# Nanobody design against an acylphosphatase

The target was an acylphosphatase from an unclassified Candidatus Omnitrophota organism.

Target sequence: MAKKCVQINYFGRVQGVGFRYRTESIAQNYSLKGWVMNLPDGSVEIIAGAEEEKLKMFMLELEAHLQSYIQDKTVLWHNSCPKLKKFHIRY

Starting nanobody, numbered sequentially rather than by an antibody scheme: QVQLVESGGGLVQAGGSLRLACIASGRTSSIYATAWFRQAPGKEREFVAAIQWSGTYTYYGESVKGRFTISRDNAKNTVYLQMNRLKPEDTAVYFCAATTDPEITVDEPEEFDFWGQGTQVTVSS

Backbone model:
Amino acid sequence: MAKKCVQINYFGRVQGVGFRYRTESIAQNYSLKGWVMNLPDGSVEIIAGAEEEKLKMFMLELEAHLQSYIQDKTVLWHNSCPKLKKFHIRY
Amino acid sequence: QVQLVESGGGLVQAGGSLRLACIASGRTSSIYATAWFRQAPGKEREFVAAIQWSGTYTYYGESVKGRFTISRDNAKNTVYLQMNRLKPEDTAVYFCAATTDPEITVDEPEEFDFWGQGTQVTVSS
């Protein structure tokens, strides 16, 4: 299966609520590569690489846990995936 | 509702550098991402690089990774493509494209609604 990459930005009350730690835990269960970080504008940014179906399942599971915090999101897909490291929180 | 104008193209010898600019006007606050594509004669449009306007991550095509750098200046509504160590195979018309769709596949040109006119880059050997 061809791997894809996605950049996801979540907006809302997403910082200071354990969002990044939940993201890292779920991402590791899906064997995603990439990172999650807080941005200065108050959003959370996720860069993730895996097969497309895994990335979609990851977003569904994450959002099911965090839906009450999320007001909006953006999703940028990329058909070729650059080399990413094991999923981690980036500061 | 979004207009894009490219600049910075020209003729350069192999090994040289050029910096392209993509200046956006109109409803620029609606832009989520900007990408550069290029098209050589007789070839399909090829993805070069993409940048998210609010994020920190950039995407590059394999043929340009390590040589090209995409960046942005949101105050000027401008995205730049710094092209270093240019090769004759980089010769093409370079287009910038933008999207106001919050979910898009950035390396597929059909996904973009707004396009510049293109700027010619010619790399001589």

All structures and effects on binding described here were predicted by computer, not measured in the laboratory.

## 1. Y32V

The CDR1 mutant Y32V ranked better than the starting nanobody. Tyrosine and valine both rested against target T74, so the contacts did not explain the gain, though a compact side chain may have fitted more easily beside the threonine. This mutant became the template, the best design so far and the basis for the next mutation.

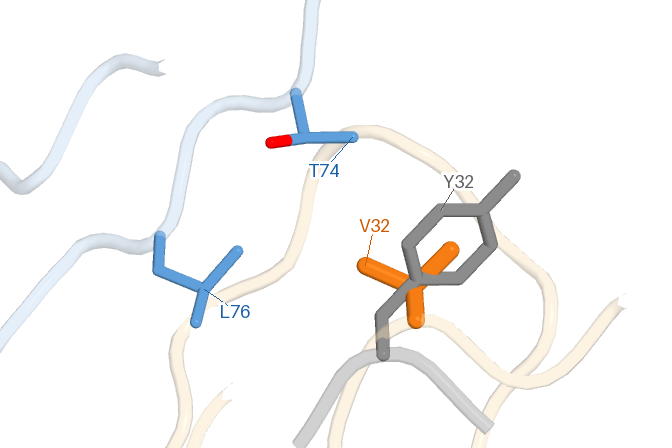
Y32V with target T74 and L76; in all close-ups the old side chain is gray, the new one orange and target residues blue. In every panel, a dashed line is a polar contact in that particular model; a bond that most other predictions lack is treated as absent in the text.

## 2. D107E

Lengthening a CDR3 acid with D107E left the ranking about the same. Both residues lay against target H78 and N79 and hydrogen-bonded to the N79 backbone. Glutamate gave up the aspartate's bond to the N79 side chain and made one to H78, apparently an even trade. The template kept D107.

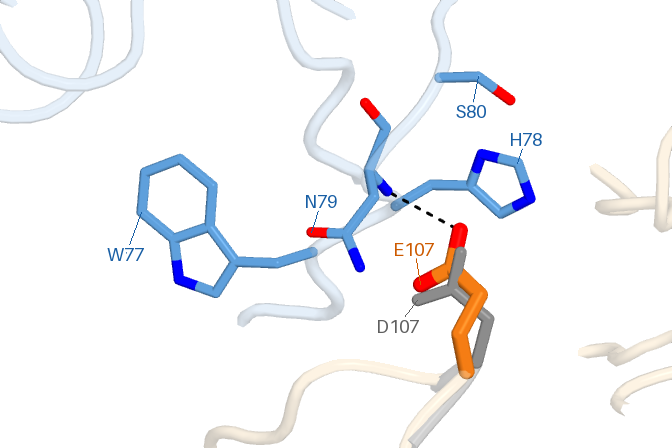
D107E with target W77, H78, N79 and S80.

## 3. I104E

I104E, in CDR3, ranked far worse and was discarded. The isoleucine's backbone had hydrogen-bonded to the backbone of target V75 and W77, pairing with that strand as in a β-sheet. With glutamate, no reliable binding arrangement was predicted. Since glutamate has the same backbone groups, its side chain probably failed to support the pairing, perhaps because a charge suited these nonpolar surroundings poorly.

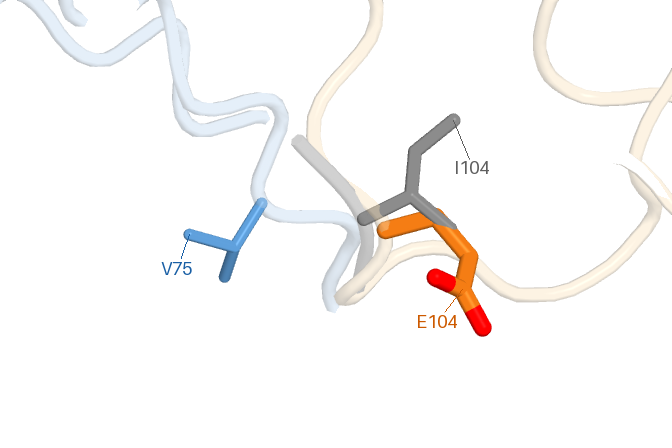
I104E, laid onto the template's pose, with target V75.

## 4. Y59G

Removing a CDR2 ring with Y59G made little difference to the ranking. The tyrosine had touched target H78 and hydrogen-bonded to the backbone of target Q7 and L76, whereas glycine only grazed H78. Nearby, binder Q52 lost contacts with target Q7 and T74, while binder Y57 traded target I47 for L76 and H78, and binder T56 settled against target E45. This rearrangement may have offset the missing ring. Y59 stayed.

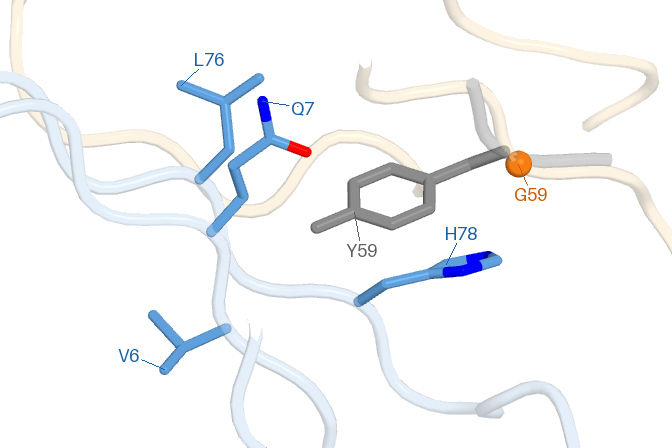
Y59G with target V6, Q7, L76 and H78.

## 5. E103K

The CDR3 charge reversal E103K was expected to hurt badly. Glutamate had lain along target V75 and W77 and hydrogen-bonded to W77, but the lysine mutant could not be placed on the target with confidence. A carboxylate can accept a hydrogen bond from the tryptophan ring NH and lysine cannot, which may account for part of the loss. The template retained E103.

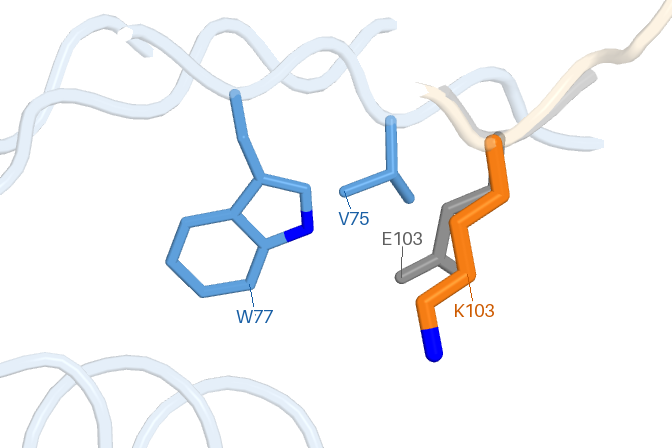
E103K with target V75 and W77.

## 6. Q52H

With Q52H in CDR2, the design ranked better. Glutamine had hydrogen-bonded to target Q7, N9 and T74 and touched Q7 and L76. Histidine kept only the hydrogen bond to T74 and nestled against N9 and L76, while binder P102 lost its packing against target T74. A flat, fairly rigid ring may have suited this partly polar, partly hydrophobic spot better than a flexible amide. H52 entered the template.

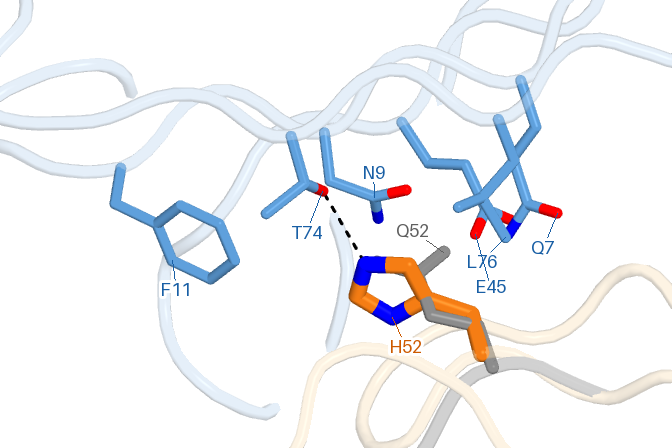
Q52H with target Q7, N9, F11, E45, T74 and L76.

## 7. T58A

T58A, also in CDR2, was expected to help. Neither threonine nor alanine touched the target consistently, but their neighbours gained contacts: binder S54 hydrogen-bonded to target D41, and binder Y59 reached target C5 and bonded to the L76 backbone. The benefit was therefore probably indirect, through the way CDR2 sat on the target. A58 was carried forward.

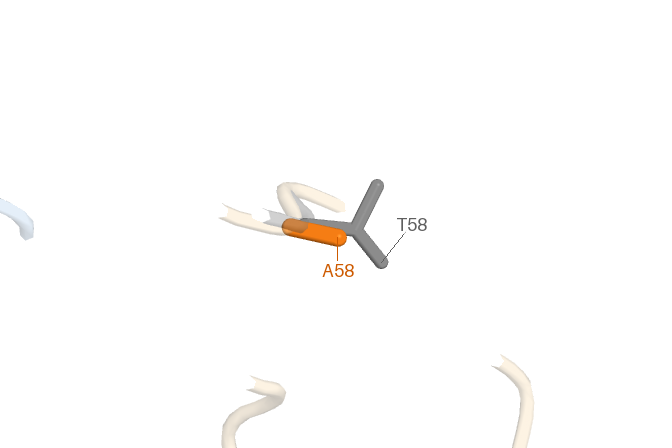
T58A, with no target residue close enough to be drawn.

## 8. P102T

The ranking was essentially unchanged by P102T in CDR3. Threonine preserved the proline's backbone hydrogen bond with target V75 and added side-chain contact with target T74. The main chain seemed to be what mattered at this position, and the template kept its proline.

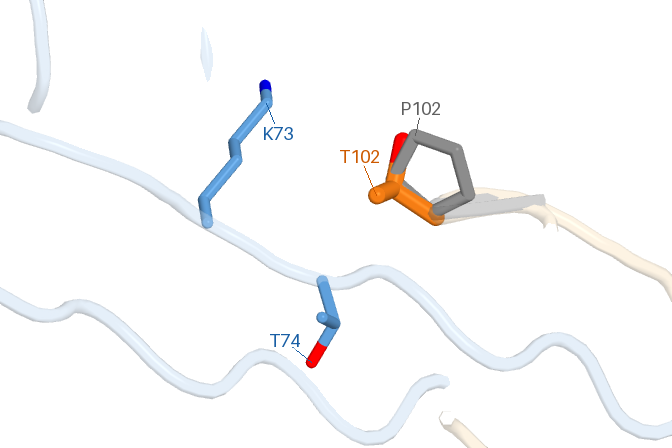
P102T with target K73 and T74.

## 9. H52K

H52K ranked far worse. Histidine had touched target N9 and L76 and bonded to T74. Lysine extended the packing to Q7 and T74 and added hydrogen bonds to N9 and the backbone of Q7 and T74, although binder W53 lost contact with target F11. The richer contacts did not explain the drop; one possibility was the cost of burying a positive charge with no acidic partner. H52 remained.

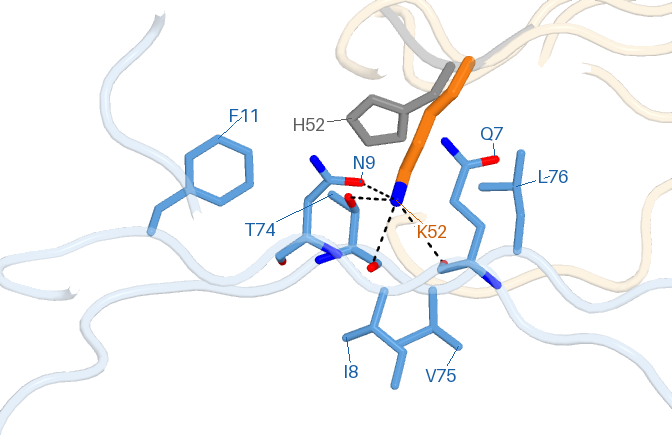
H52K with target Q7, I8, N9, F11, T74, V75 and L76.

## 10. W53R, P102T, V106T and D107E

Combining W53R in CDR2 with P102T, V106T and D107E in CDR3 gave a mutant that ranked better. Tryptophan had rested on target F11, which arginine hardly reached. T102 again added contact with target T74, and E107 stayed against target H78 and N79, keeping the bond to the N79 backbone but not its side chain. T106 retained the valine's backbone pairing with target W77 and contact with H78, and exchanged contact with L76 for hydrogen bonds to H78 and the W77 backbone.

Elsewhere, binder Y57, Y59 and I104 gained contacts with target Q7, S80 and L76, respectively. Binder F47 left target H78, Y59 left target C5, and T56 lost its backbone bond to target E45.

P102T and D107E had each been neutral alone, and the new hydroxyl at 106 offered a plausible source of the gain, but no mutant isolated it. All four mutations joined the template.

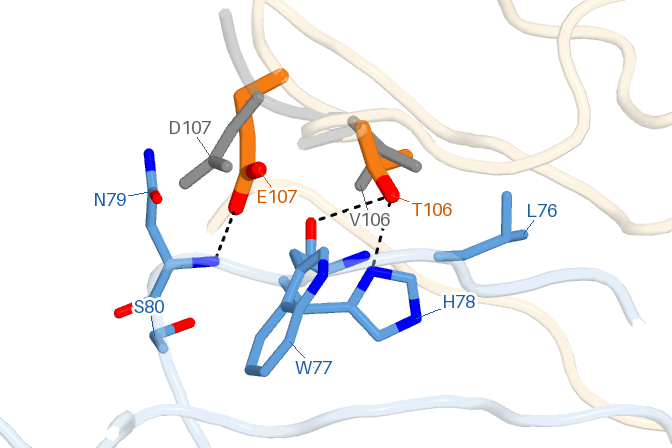
D107E and V106T with target L76, W77, H78, N79 and S80.

## 11. H52Q

Restoring glutamine with H52Q ranked worse. Like histidine, it touched target L76 and bonded to T74, but it packed against Q7 and met N9 through a hydrogen bond. Binder T56 regained its backbone bond to target E45, while binder A33 lost contact with target L76. Histidine had now outranked glutamine in two backgrounds, suggesting that fit mattered more here than extra hydrogen bonds, and it was kept.

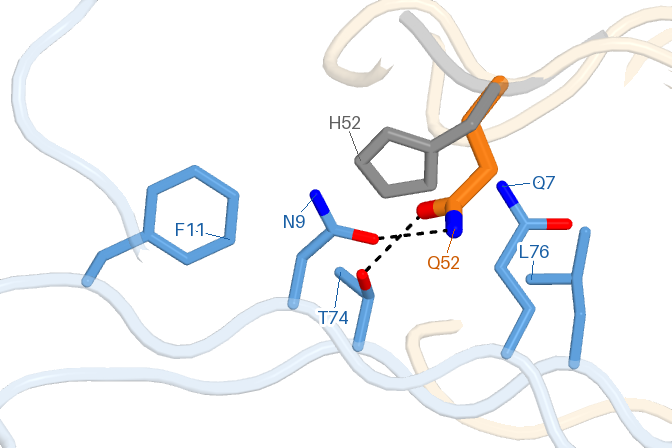
H52Q with target Q7, N9, F11, T74 and L76.

## 12. A33Y, Y57T, Y59F and E107D

Together, A33Y in CDR1, Y57T and Y59F in CDR2, and E107D in CDR3 were expected to hurt. Alanine 33 had touched only target L76; tyrosine also reached T74 and bonded to it and to the V75 and L76 backbone, while binder H52 lost L76. T57 kept the tyrosine's contact with target W35 and I47, and replaced packing against Q7 with hydrogen bonds to Q7 and E45.

Lacking a hydroxyl, F59 lost the bonds to target S80 and lay across C5, V6, Q7, L76 and H78. D107 retained only a hydrogen bond with target N79. Binder F47 and Y60 gained contact with target H78, and binder E62 with target S80. Crowding at 33 or the missing ring at 57 might have been responsible, but the effects could not be separated. None of the mutations was kept.

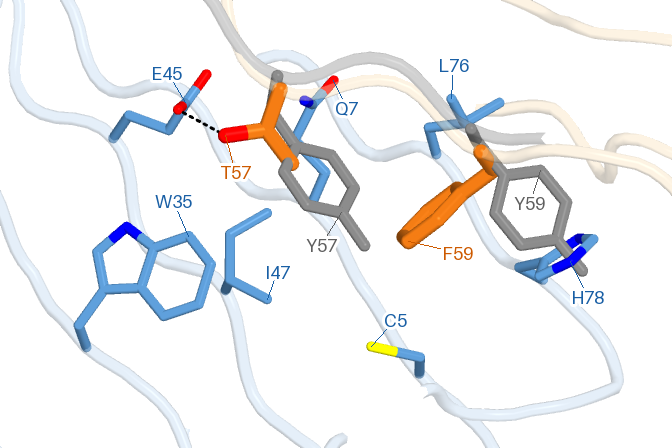
Y57T and Y59F with target C5, Q7, W35, E45, I47, L76 and H78.

## 13. A33E

On its own, A33E ranked far worse. The alanine's methyl group had sat against target L76, and with glutamate the prediction gave no trustworthy complex. A larger, charged side chain was probably hard to accommodate against the leucine. The template kept A33.

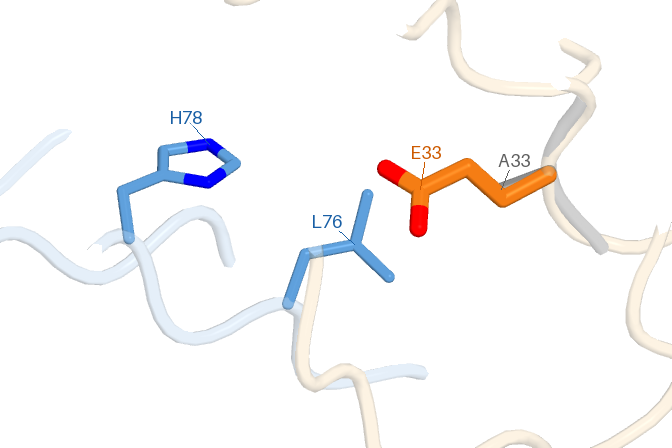
A33E, laid onto the template's pose, with target L76 and H78.

## 14. I104F

A large drop in ranking followed I104F. Phenylalanine kept the isoleucine's backbone pairing with target V75 and W77 and its contact with L76, but binder A33 lost its own contact with that leucine. The ring may have been too bulky for the space. With glutamate also ranking poorly, the position appeared to need the isoleucine's branched shape as well as its hydrophobicity. I104 stayed.

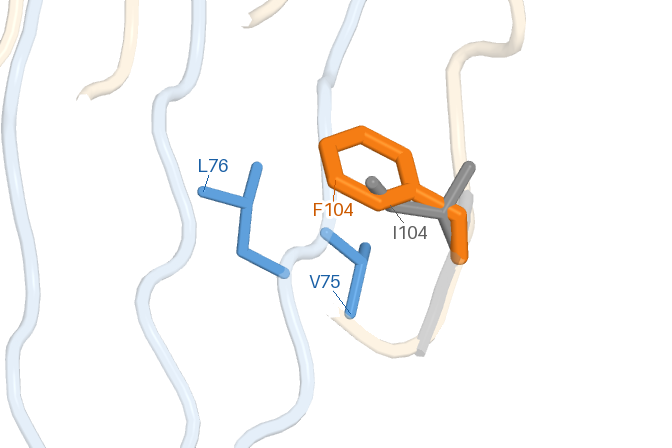
I104F with target V75 and L76.

## 15. D101S

D101S, in CDR3, was expected neither to help nor to hurt. Neither residue made lasting contact with the target, which probably explained the tolerance. Binder T56 gained a backbone bond to target E45 and binder Y57 touched target H78 and P82, without evident benefit. The template was unchanged.

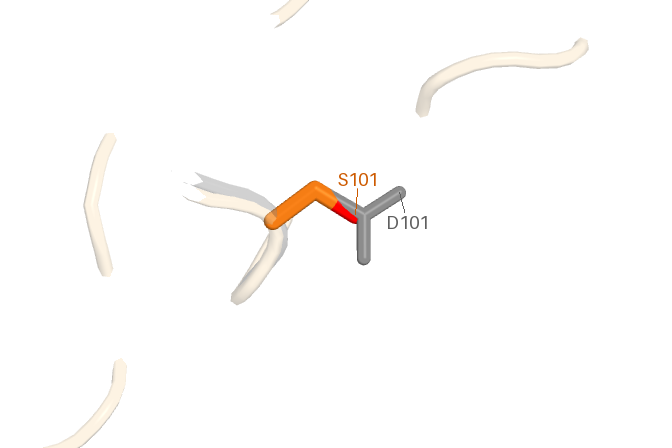
D101S, with no target residue close enough to be drawn.

## 16. T102K

The T102K mutant ranked about level with the template. Lysine kept the threonine's contact with target T74 and backbone bond with V75, and added a salt bridge to target D72. Salt bridges open to water often contribute little, which may have applied here, since proline, threonine and lysine all behaved similarly. T102 was retained.

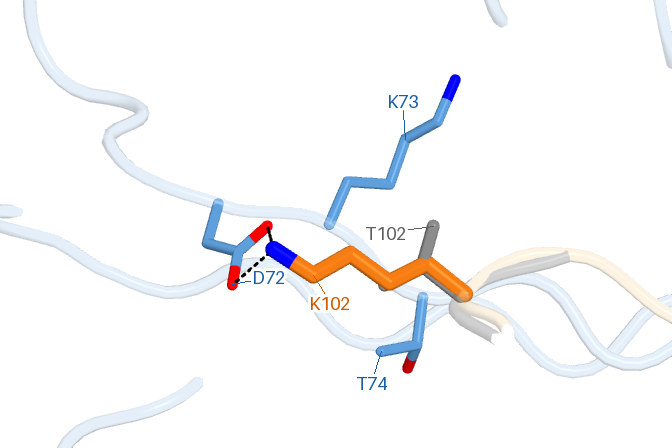
T102K with target D72, K73 and T74.

## 17. Y57S

Shrinking a CDR2 side chain with Y57S was expected to hurt. Tyrosine had covered target Q7, W35 and I47, whereas serine merely brushed these and E45. Binder S54 switched its hydrogen bond from target D41 to E45, binder Y59 traded the target S80 backbone for Q7, and binder H52 also met Q7. These shifts apparently could not make up for uncovering the hydrophobic W35 and I47 patch. Y57 stayed.

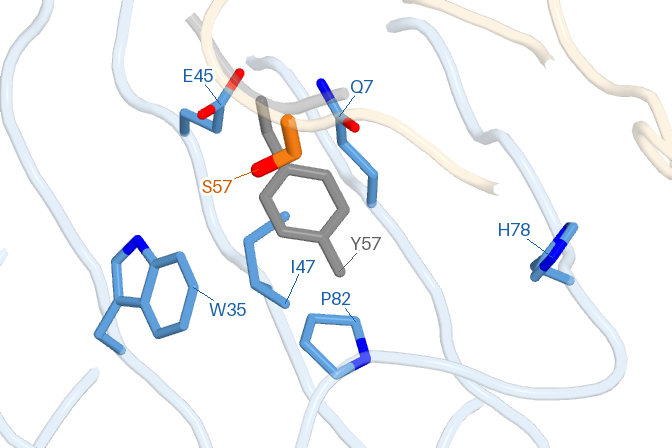
Y57S with target Q7, W35, E45, I47, H78 and P82.

## 18. R53F

R53F, in CDR2, ranked much the same as the template. Phenylalanine settled against target F11, which arginine had scarcely contacted. Binder S54, T56 and Y57 also gained contacts with target S43, E45 and H78, respectively. An aromatic partner for F11 thus seemed optional, and R53 was kept.

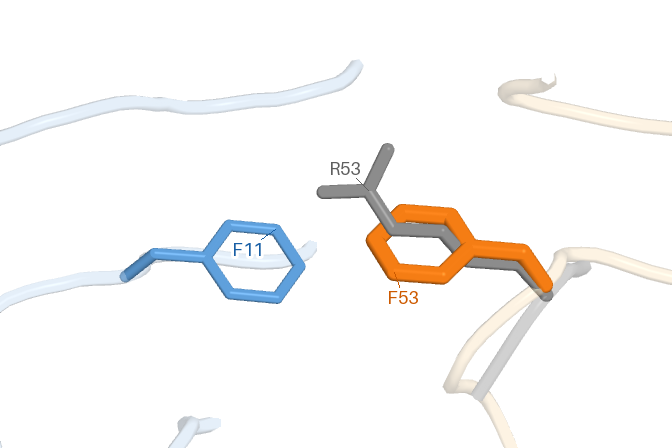
R53F with target F11.

## What the predictions favored

The best design was mutant 10, carrying Y32V, Q52H, W53R, T58A, P102T, V106T and D107E. It ranked far better than the starting nanobody, and its interface was predicted with confidence.

Final sequence: QVQLVESGGGLVQAGGSLRLACIASGRTSSIVATAWFRQAPGKEREFVAAIHRSGTYAYYGESVKGRFTISRDNAKNTVYLQMNRLKPEDTAVYFCAATTDTEITTEEPEEFDFWGQGTQVTVSS

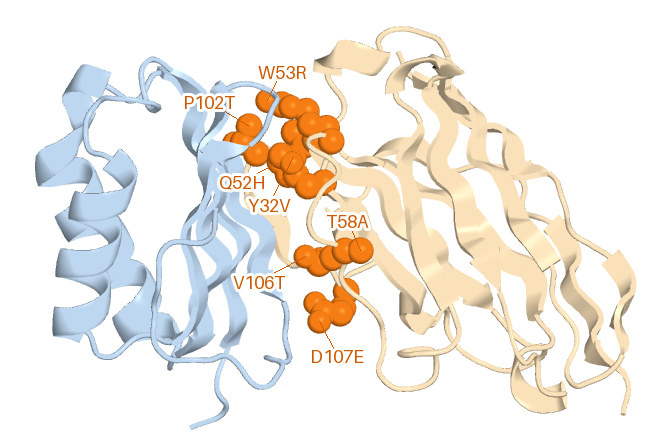
The final complex, with the target pale blue, the binder pale orange and side chains that differ from the start shown as orange spheres.

The predictions favored a CDR3 that paired with the target strand at V75 and W77 through the backbone of binder 102, 104 and 106. Isoleucine was preferred at 104, and glutamate at 103 as a partner for target W77. Threonine at 106 offered hydrogen bonds to target W77 and H78, though its benefit was seen only in combination. Either acid served at 107, beside target N79.

Around target T74 and L76, the predictions favored compact binder residues, valine at 32 and alanine at 33, with histidine at 52. Tyrosine suited binder 57, over target W35 and I47, and alanine at 58 seemed to help indirectly. Binder 53, 59, 101 and 102 tolerated the single substitutions tried.

The changes to avoid, by these predictions, were glutamate at binder 33 or 104, lysine at 52 or 103, phenylalanine at 104 and serine at 57. Extra contacts alone were a poor guide to predicted binding, and side chains that fitted the space around target L76 without bringing in a charge fared best.